The target is the toxin CcdB from Sphingomonadaceae.

Target sequence: MARFGVYRARGSSVLLLDCQSDVVDLGRRLMVPLLPEAGAEIPARMPGLHPVFTIRSERLVMATHLMASVPDREIGAKLLSLSQEADQIMRAIDYLLSGY

Starting antibody Fv, numbered sequentially along each chain: VH: QVQLVESGGGVVRPGRSLRLSCAASGFSLNDYNLNWVRQAPGKGLEWVAYIFILFGLTYYRDSVKGRFTISRDDSKNTLYLQMNSLRTEDTAVYYCARFAEFVGLEELSEDDVDVWGLGTTVTVSS VL: DIVMTQSPLSLSVTPGEPASISCRSSQSLEEGDEVSYLDWYLQKPGHSPQLLIYLASNRYSGVPDRFSGSGSGTEYTLKISRVEAEDVGVYYCMQSLTFPLTFGQGTKLEIK

This is the structural model for those sequences.
């Protein structure tokens, strides 16, 4: 598992973004769900906090506020990497945690 | 013996509301993702809604977004589908289902069983 | 939304003879992991759907080996090598690649 990888949750169509450092191995990873942009249940969508990415021709919102620790066994197949979007992802996380 | 039992179906007029229940036995709803699937009379299967337990996320088909809401009562091990502003095209048998969870090429375990209820009928007519 | 199209919509088969049902998707059901997110279900008359094949080609527990699935990309096939009377019902393909999850229209299998 690698930071900024997009993974399927085990046995599910739900996509998770890996936000944890590659040097930290705790048997769990800090993950953020990626939600469909259309009809996403994000009450006050905030562009810097909730960036949108195109994955498999679908627009998906990074639901940064739903970040959670996920056991490795609940993390399924890797689909792709968003490492080219690292700055945008890290800014969203920094905004959540620090307000910048 | 894992089981899902739906209830709460009935006959209602358009614009009314109905709440379906899905009672689980043999497993905890807190441990598994669940789906609502419906089937109109004489028609095929149609996915309606899904709850992803790990994050408590809900997903809906477009035609029911804003009208249908999944919720649960952990103390009763029961999932609900609140259906508001019902339309005639919502007429169907509604199934609650726990789809088998597949992890790549691993073989299924007893914990990865596919479970469907028997369905509950909703009829929306004037 | 990914549209799933089944063919044929109806089959009438003599017991002991083979049957084949195809399912076409409006876009590839494969991801970067090269897994095909396509499942097959059977709904017997008066019953709830039951899983037969998952991820295009894997038989679900308890499913007889006369059932097999194959395919990739946008085209998938369910085969029954020798149809038995208990195989009567409606067969559905479903994609689990992305939301909304979508089913084919169904293929009704009957015995002659």
């Amino acid at each position: 598992m690698a930071r900024f990888g997009v993974y399927r949750a085990r046995g599910s169509s739900v996509l998770l973004l890996d936000c944890q450092s590659d040097v930290v191995d705790l048997g769990r990873r800090l993950m953020v769900p990626l939600l469909p942009e259309a009809g996403a249940e994000i009450p006050a969508r905030m562009p810097g906090l909730h960036p949108v990415f195109t994955i498999r021709s679908e627009r998906l919102v990074m639901a940064t506020h739903l970040m959670a620790s996920v056991p490795d066994r609940e993390i399924g197949a890797k689909l792709l990497s968003l490492s080219q979007e690292a700055d945008q992802i890290m800014r969203a996380i920094d905004y959540l945690l620090s307000g910048y | 013996q894992v089981q899902l039992v739906e209830s709460g179906g009935g006959v209602v007029r358009p614009g009314r509301s109905l709440r379906l229940s899905c009672a689980a036995s043999g497993f905890s709803l807190n441990d598994y993702n669940l789906n609502w699937v419906r089937q109109a009379p004489g028609k095929g299967l149609e996915w309606v809604a899904y709850i992803f337990i790990l994050f408590g996320l809900t997903y809906y088909r477009d035609s029911v977004k804003g009208r249908f809401t999944i919720s649960r009562d952990d103390s009763k091990n029961t999932l609900y589908l609140q259906m508001n502003s019902l339309r005639t095209e919502d007429t169907a048998v509604y199934y609650c289902a726990r789809f088998a969870e597949f992890v790549g090429l691993e073989e299924l375990s007893e914990d990865d069983v596919d479970v469907w209820g028997l369905g509950t009928t909703v009829t929306v007519s004037s | 939304d990914i549209v799933m199209t089944q063919s044929p919509l109806s089959l009438s088969v003599t017991p002991g003879e083979p049957a084949s049902i195809s399912c076409r998707s409006s876009q590839s059901l494969e991801e970067g992991d090269e897994v095909s997110y396509l499942d097959w279900y059977l709904q017997k008359p008066g019953h709830s759907p039951q899983l037969l094949i998952y991820l295009a080609s894997n038989r679900y527990s308890g499913v007889p080996d006369r059932f097999s699935g194959s395919g990739s990309g946008t085209e998938y096939t369910l085969k029954i090598s020798r149809v038995e009377a208990e195989d009567v019902g409606v067969y559905y393909c479903m994609q689990s690649l992305t939301f909304p999850l979508t089913f084919g229209q169904g293929t009704k299998l009957e015995i002659k």

Every structure and binding outcome here is a computer prediction, not a measurement.

## Aromatics in CDR-H2

Heavy-chain F55 nestles among target L16, P33, L66, A68 and V70, while heavy-chain L57 meets target P33 and L35, and heavy-chain Y59 meets target V14. How does F55→W/L57→W/Y59→F affect binding?

Predicted binding suffers badly, and the starting design remains the incumbent. The variant cannot be placed reliably on the target. Two tryptophans may be too bulky for this hydrophobic patch.

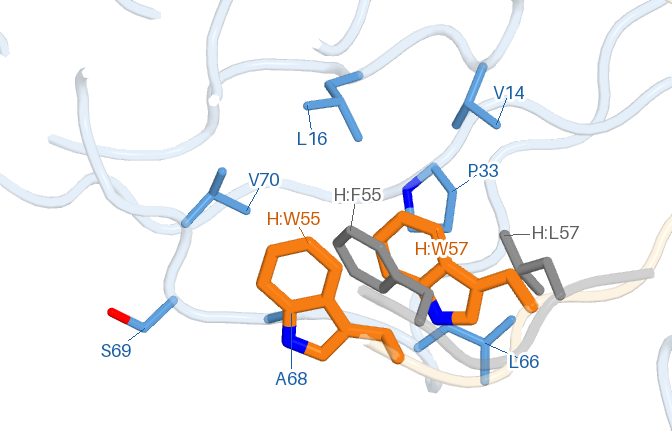
Heavy-chain F55→W/L57→W near target L16, P33 and V70, with old side chains gray, new ones orange and target residues blue. Here and below, any dashes link polar atoms that lie close in one sampled model; the text goes by what most predictions agree on, which may be fewer bonds.

## Two leucines and a tyrosine

Heavy-chain L54 and Y59 touch target V70 and V14 respectively, and light-chain L97 hydrogen-bonds through its backbone to target R8. What follows from heavy-chain L54→Y/Y59→H plus light-chain L97→I?

Probably weaker engagement, so the incumbent stays. The modelled pose is too uncertain to explain why.

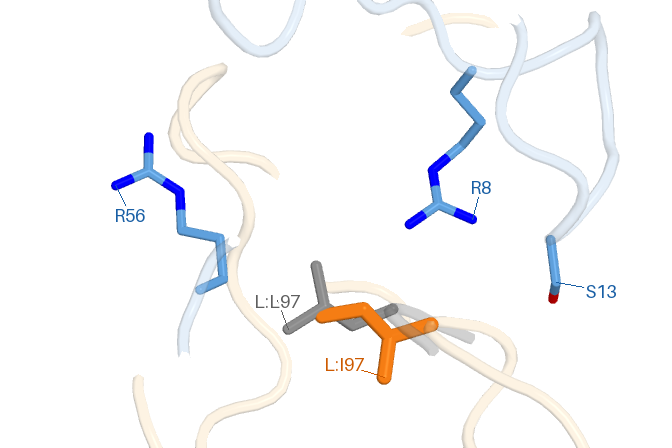
Light-chain L97→I beside target R8, S13 and R56.

## An amide in CDR-H3

Heavy-chain V103 rests against target R10. What does V103→N do to binding?

Essentially nothing, the model predicts, and the swap is not kept. Asparagine makes the same contact, suggesting that this spot does not need a hydrophobic side chain.

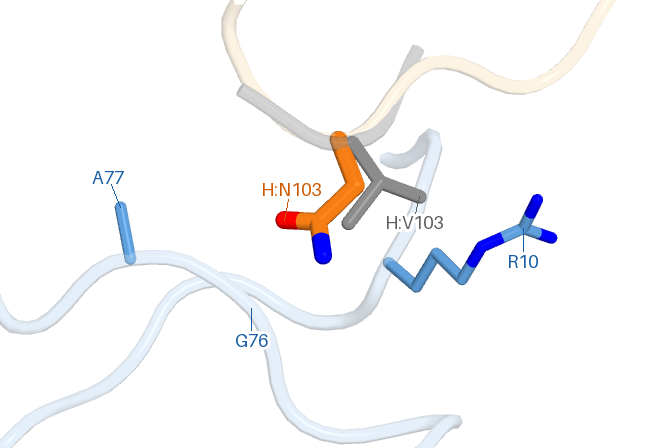
Heavy-chain V103→N near target R10, G76 and A77.

## An acid beside an arginine

Heavy-chain T58 has no stable partner, heavy-chain V103 touches target R10, and light-chain F99 covers target S13 and V14. Would the antibody bind better or worse with heavy-chain T58→K/V103→D and light-chain F99→T?

Neither: predicted binding is similar, and the incumbent stands. Heavy-chain D103 forms a salt bridge with target R10, but heavy-chain K58 only grazes target E41, and light-chain T99 hardly reaches target S13. The new charge pair may offset the lost aromatic packing.

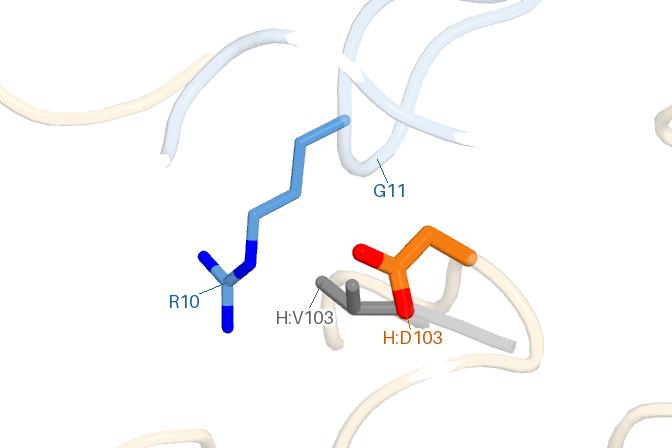
Heavy-chain V103→D beside target R10 and G11.

## A new charge on each chain

Heavy-chain F52 lies against target A9 and V14, and heavy-chain V103 against target R10. The backbone of light-chain S96 bonds to target R8 and S13. What is the effect of heavy-chain F52→M/V103→R with light-chain S96→E?

Computed binding is about the same, so nothing carries forward. Heavy-chain M52 retains only target V14, and light-chain E96 only target R8. Heavy-chain R103 gains a hydrogen bond to the backbone of target R73, perhaps balanced by repulsion from target R10.

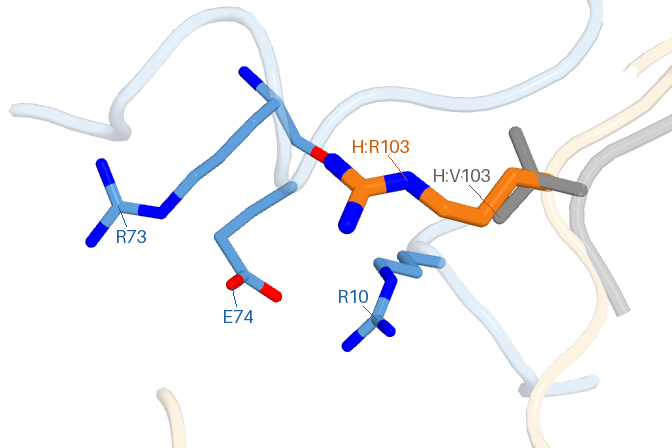
Heavy-chain V103→R near target R10, R73 and E74.

## Longer side chains in CDR-L3

Light-chain T98 skims target S13, R56 and E58, and light-chain L101 just reaches that same serine. What should we expect from T98→R/L101→Y, together with heavy-chain V103→N at the contact with target R10?

Probably stronger engagement, and this variant becomes the incumbent. Light-chain R98 forms a salt bridge with target E58, despite the positive target R56 nearby. Light-chain Y101 packs against and hydrogen-bonds to target S13, which loses its bond to light-chain S96. Since the heavy-chain swap is neutral alone, the light-chain pair likely supplies the gain.

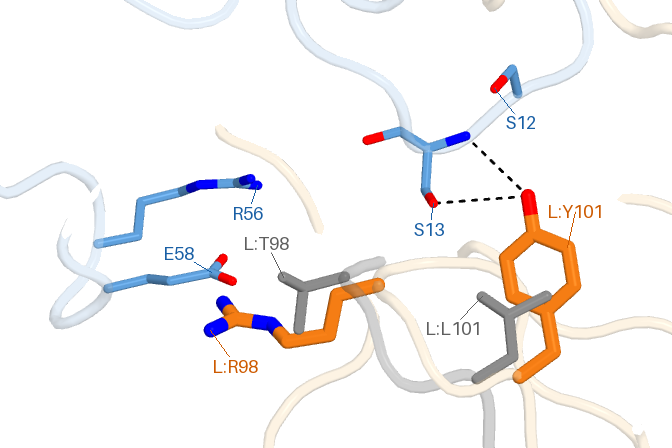
Light-chain T98→R/L101→Y near target S13, R56 and E58.

## Redistributing the rings

Heavy-chain F52 now touches target A9, S12 and V14. Heavy-chain Y59 shares that valine, and heavy-chain D112 pairs with target R10. Does F52→I/Y59→L/D112→Y change binding?

Not appreciably in the prediction, so the incumbent holds. The pose shifts: heavy-chain I52 keeps target V14, heavy-chain L59 moves to target A40, and the salt bridge disappears. New framework contacts with target A38 and E41 may compensate.

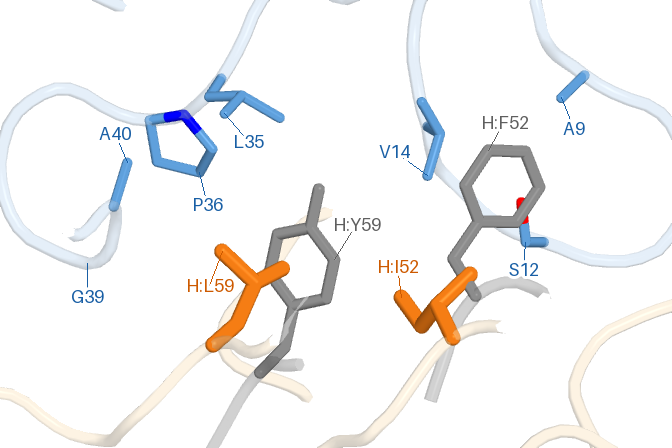
Heavy-chain F52→I/Y59→L near target A9, V14 and A40.

## Polar groups at packing positions

Heavy-chain F55 and L57 cover the patch around target P33, while light-chain F99 sits on target S13 and V14. Is binding better or worse after heavy-chain F55→S/L57→Y and light-chain F99→Q?

Far worse, according to the model, and the variant is dropped. No dependable pose emerges, but trading two phenylalanines for polar residues plausibly gives up too much hydrophobic packing.

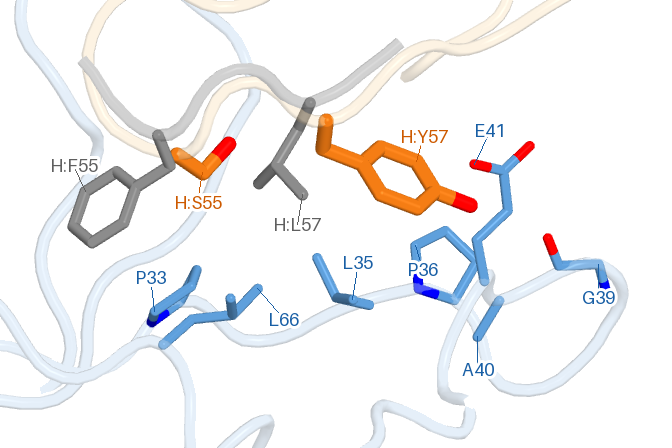
Heavy-chain F55→S/L57→Y, laid onto the incumbent's pose, near target P33, L35 and L66.

## Three aliphatic replacements

Heavy-chain F52 contacts target A9, S12 and V14, heavy-chain F102 shares a backbone hydrogen bond with target G11, and light-chain G32 has no lasting contact. How does binding respond to heavy-chain F52→L/F102→V and light-chain G32→A?

It is predicted to stay level, leaving the incumbent in place. Heavy-chain L52 holds only target V14, and heavy-chain V102 merely brushes target G11. Light-chain A32 picks up target L79, possibly making up the difference.

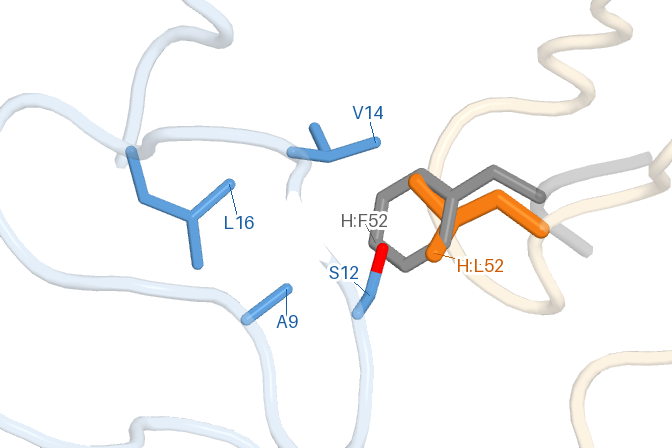
Heavy-chain F52→L near target A9, S12 and V14.

## Histidine, methionine and lysine

Heavy-chain F55 occupies the hydrophobic patch, heavy-chain G104 has no regular partner, and light-chain R98 pairs with target E58. What comes of heavy-chain F55→H/G104→M with light-chain R98→K?

Probably much weaker engagement, so the swaps are discarded. Heavy-chain H55 touches and hydrogen-bonds to target L66 but leaves the rest of the patch, and heavy-chain M104 finds no partner. Light-chain K98 loses the salt bridge. Both the lost packing and the lost charge pair could contribute.

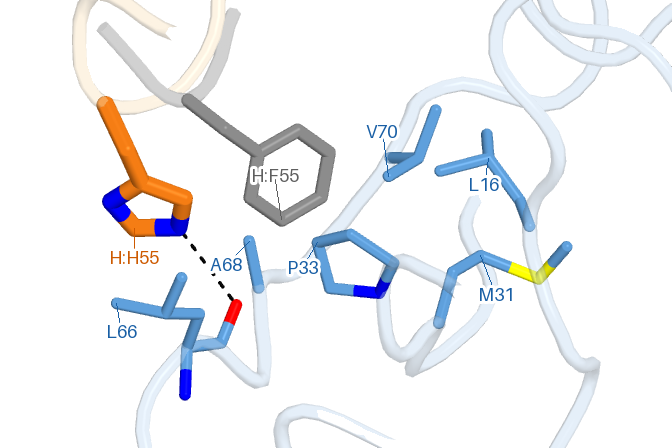
Heavy-chain F55→H among target L16, P33, L66 and V70.

## A swap in each of three loops

Neither heavy-chain T58 nor light-chain G32 consistently touches the target, while the backbone of light-chain L97 bonds to target R8. What do heavy-chain T58→K and light-chain G32→P/L97→V do to binding?

They improve it in the model, giving a new incumbent. Light-chain P32 rests on target L79, and light-chain V97 preserves the backbone bond. Heavy-chain K58 packs against target E41 and bonds to it backbone to backbone, while heavy-chain Y59, Y60 and K65 gain contacts at target G39 and A40. A closer fit along this target loop may help, though the lysine also appears in an earlier neutral variant and cannot take sole credit.

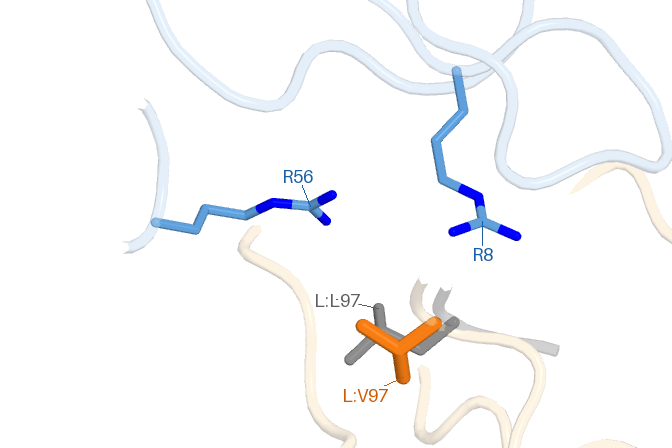
Light-chain L97→V beside target R8 and R56.

## A glycine in CDR-H2

Heavy-chain G56 sits between two packing residues but makes no persistent target contact. Would the antibody bind better or worse after G56→N?

Better, the prediction says, and the swap joins the incumbent. The contacts do not explain it: asparagine also stays off the target, and heavy-chain E101 loses its packing against target G11. An effect on loop shape is one possibility.

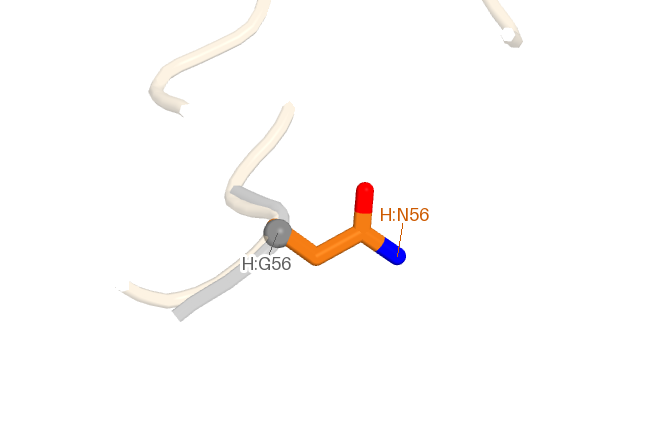
Heavy-chain G56→N, with no target residue close enough to draw.

## Large rings facing arginines

Heavy-chain E106 forms a salt bridge with target R10. Light-chain E31 does likewise with target R8 and R56 and touches target L79, while light-chain Y37 leans on target R8. How do heavy-chain E106→W and light-chain E31→Y/Y37→W affect binding?

Predicted binding falls sharply, and the incumbent stays. In a shifted pose, heavy-chain W106 has no partner, light-chain Y31 lies against target R56 and E58, and light-chain W37 remains on target R8. Heavy-chain K58 also lets go of target E41. Aromatic packing seems a poor substitute for these salt bridges.

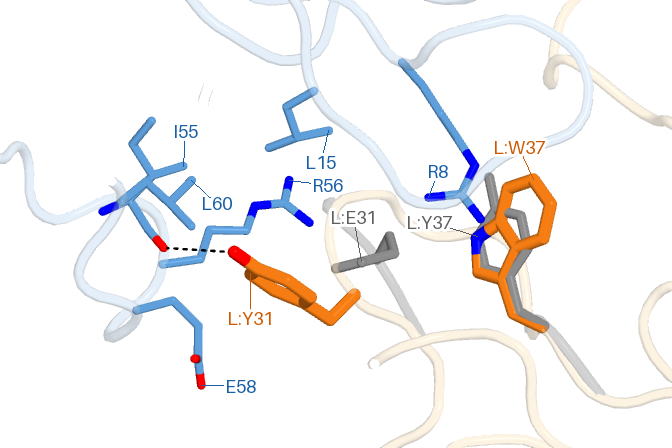
Light-chain E31→Y/Y37→W near target R8, R56 and E58, with the incumbent laid onto the new pose.

## Branches in place of rings

Heavy-chain Y59 now spans target V14, P36 and A40. Light-chain P32 meets target L79, and light-chain F99 meets target S13 and V14. What is the consequence of heavy-chain Y59→V with light-chain P32→I/F99→L?

Probably weaker engagement, so none is kept. Light-chain I32 adds target R56 and L80, but light-chain L99 makes only glancing contact. Heavy-chain V59 loses touch with the target, as does neighbouring K58 with target E41. Leucine at heavy-chain 59 still reaches target A40 in an earlier neutral variant, so valine may be too short.

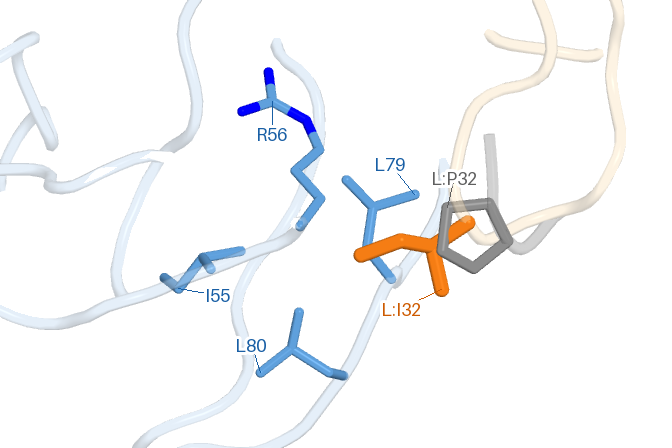
Light-chain P32→I near target R56, L79 and L80, with the incumbent laid onto the new pose.

## Two acids and a tyrosine

Heavy-chain E101 brushes target R10 and G11, light-chain D33 touches target A77, and light-chain Y101 packs against and bonds to target S13. What do heavy-chain E101→G and light-chain D33→E/Y101→L mean for binding?

They are predicted to impair it severely, and the incumbent remains. Heavy-chain G101 only grazes target G11, light-chain E33 loses target A77, and light-chain L101 scarcely meets target S13. Leucine's lack of a hydrogen-bonding hydroxyl is a plausible cause, though the other swaps may share the blame.

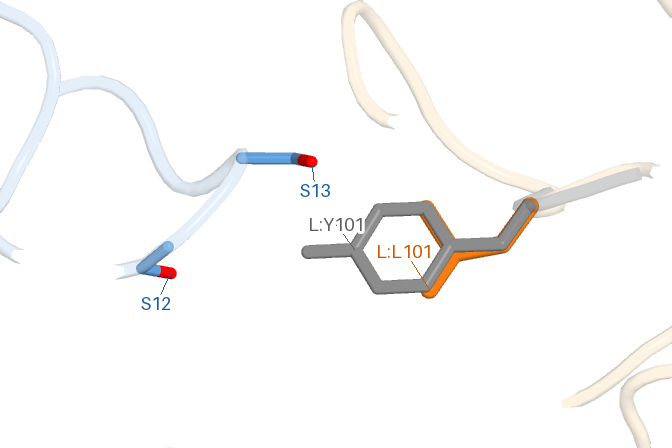
Light-chain Y101→L beside target S12 and S13.

## Two hydroxyls and an amide

Heavy-chain F55 fills the patch around target P33, while light-chain R98 and Y101 hold target E58 and S13 respectively. Is binding better or worse with heavy-chain F55→Y and light-chain R98→S/Y101→N?

Worse, by the model's estimate, so the incumbent stands. Heavy-chain Y55 keeps the whole patch and adds a hydrogen bond to the backbone of target M31. The shorter light-chain residues give up the salt bridge and the serine hydrogen bond, making them the likelier cause.

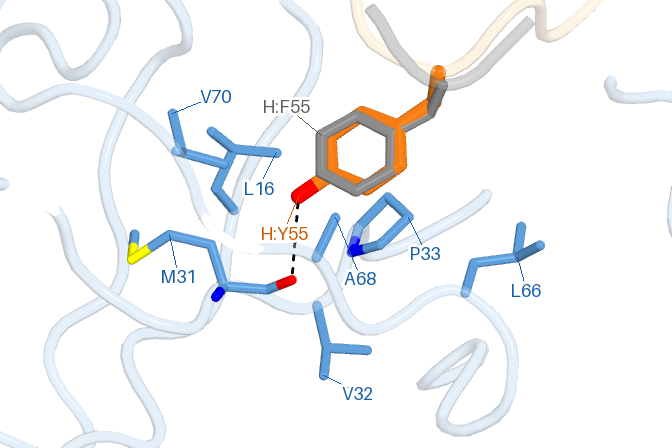
Heavy-chain F55→Y among target L16, M31, P33 and V70.

## What CcdB wants from a binder

The best design combines heavy-chain G56→N/T58→K/V103→N with light-chain G32→P/L97→V/T98→R/L101→Y and is predicted to bind far better than the start.

Its sequence: VH: QVQLVESGGGVVRPGRSLRLSCAASGFSLNDYNLNWVRQAPGKGLEWVAYIFILFNLKYYRDSVKGRFTISRDDSKNTLYLQMNSLRTEDTAVYYCARFAEFNGLEELSEDDVDVWGLGTTVTVSS VL: DIVMTQSPLSLSVTPGEPASISCRSSQSLEEPDEVSYLDWYLQKPGHSPQLLIYLASNRYSGVPDRFSGSGSGTEYTLKISRVEAEDVGVYYCMQSVRFPYTFGQGTKLEIK

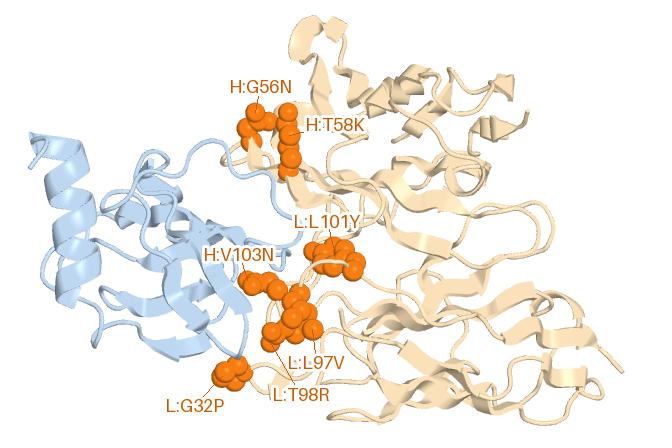
The whole final complex, with the target pale blue, the binder pale orange and side chains that differ from the start as orange spheres.

Most swaps come in groups, so the lessons for single positions are inferences. The predictions favor a hydrophobic centre, with heavy-chain F55 on target L16, P33, L66, A68 and V70, flanked by heavy-chain L54 and L57. Beside it, they favor heavy-chain K58 and Y59, with backbone hydrogen bonds along target G39 to E41. Heavy-chain N56 helps without a direct contact.

Around that centre, they favor complementary partners: acidic light-chain E31 for target R8 and R56, acidic heavy-chain E106 for target R10, basic light-chain R98 for target E58, and hydrogen-bonding light-chain Y101 for target S13. Light-chain P32 adds nonpolar contact with target L79. Heavy-chain 52 appears to accept several hydrophobic residues, and heavy-chain 103 even tolerates either charge.

The predictions argue against making heavy-chain 55 much bulkier, smaller or strongly polar, trading the salt-bridging glutamates for aromatics, or shortening light-chain 98 and 101 until they no longer reach their partners.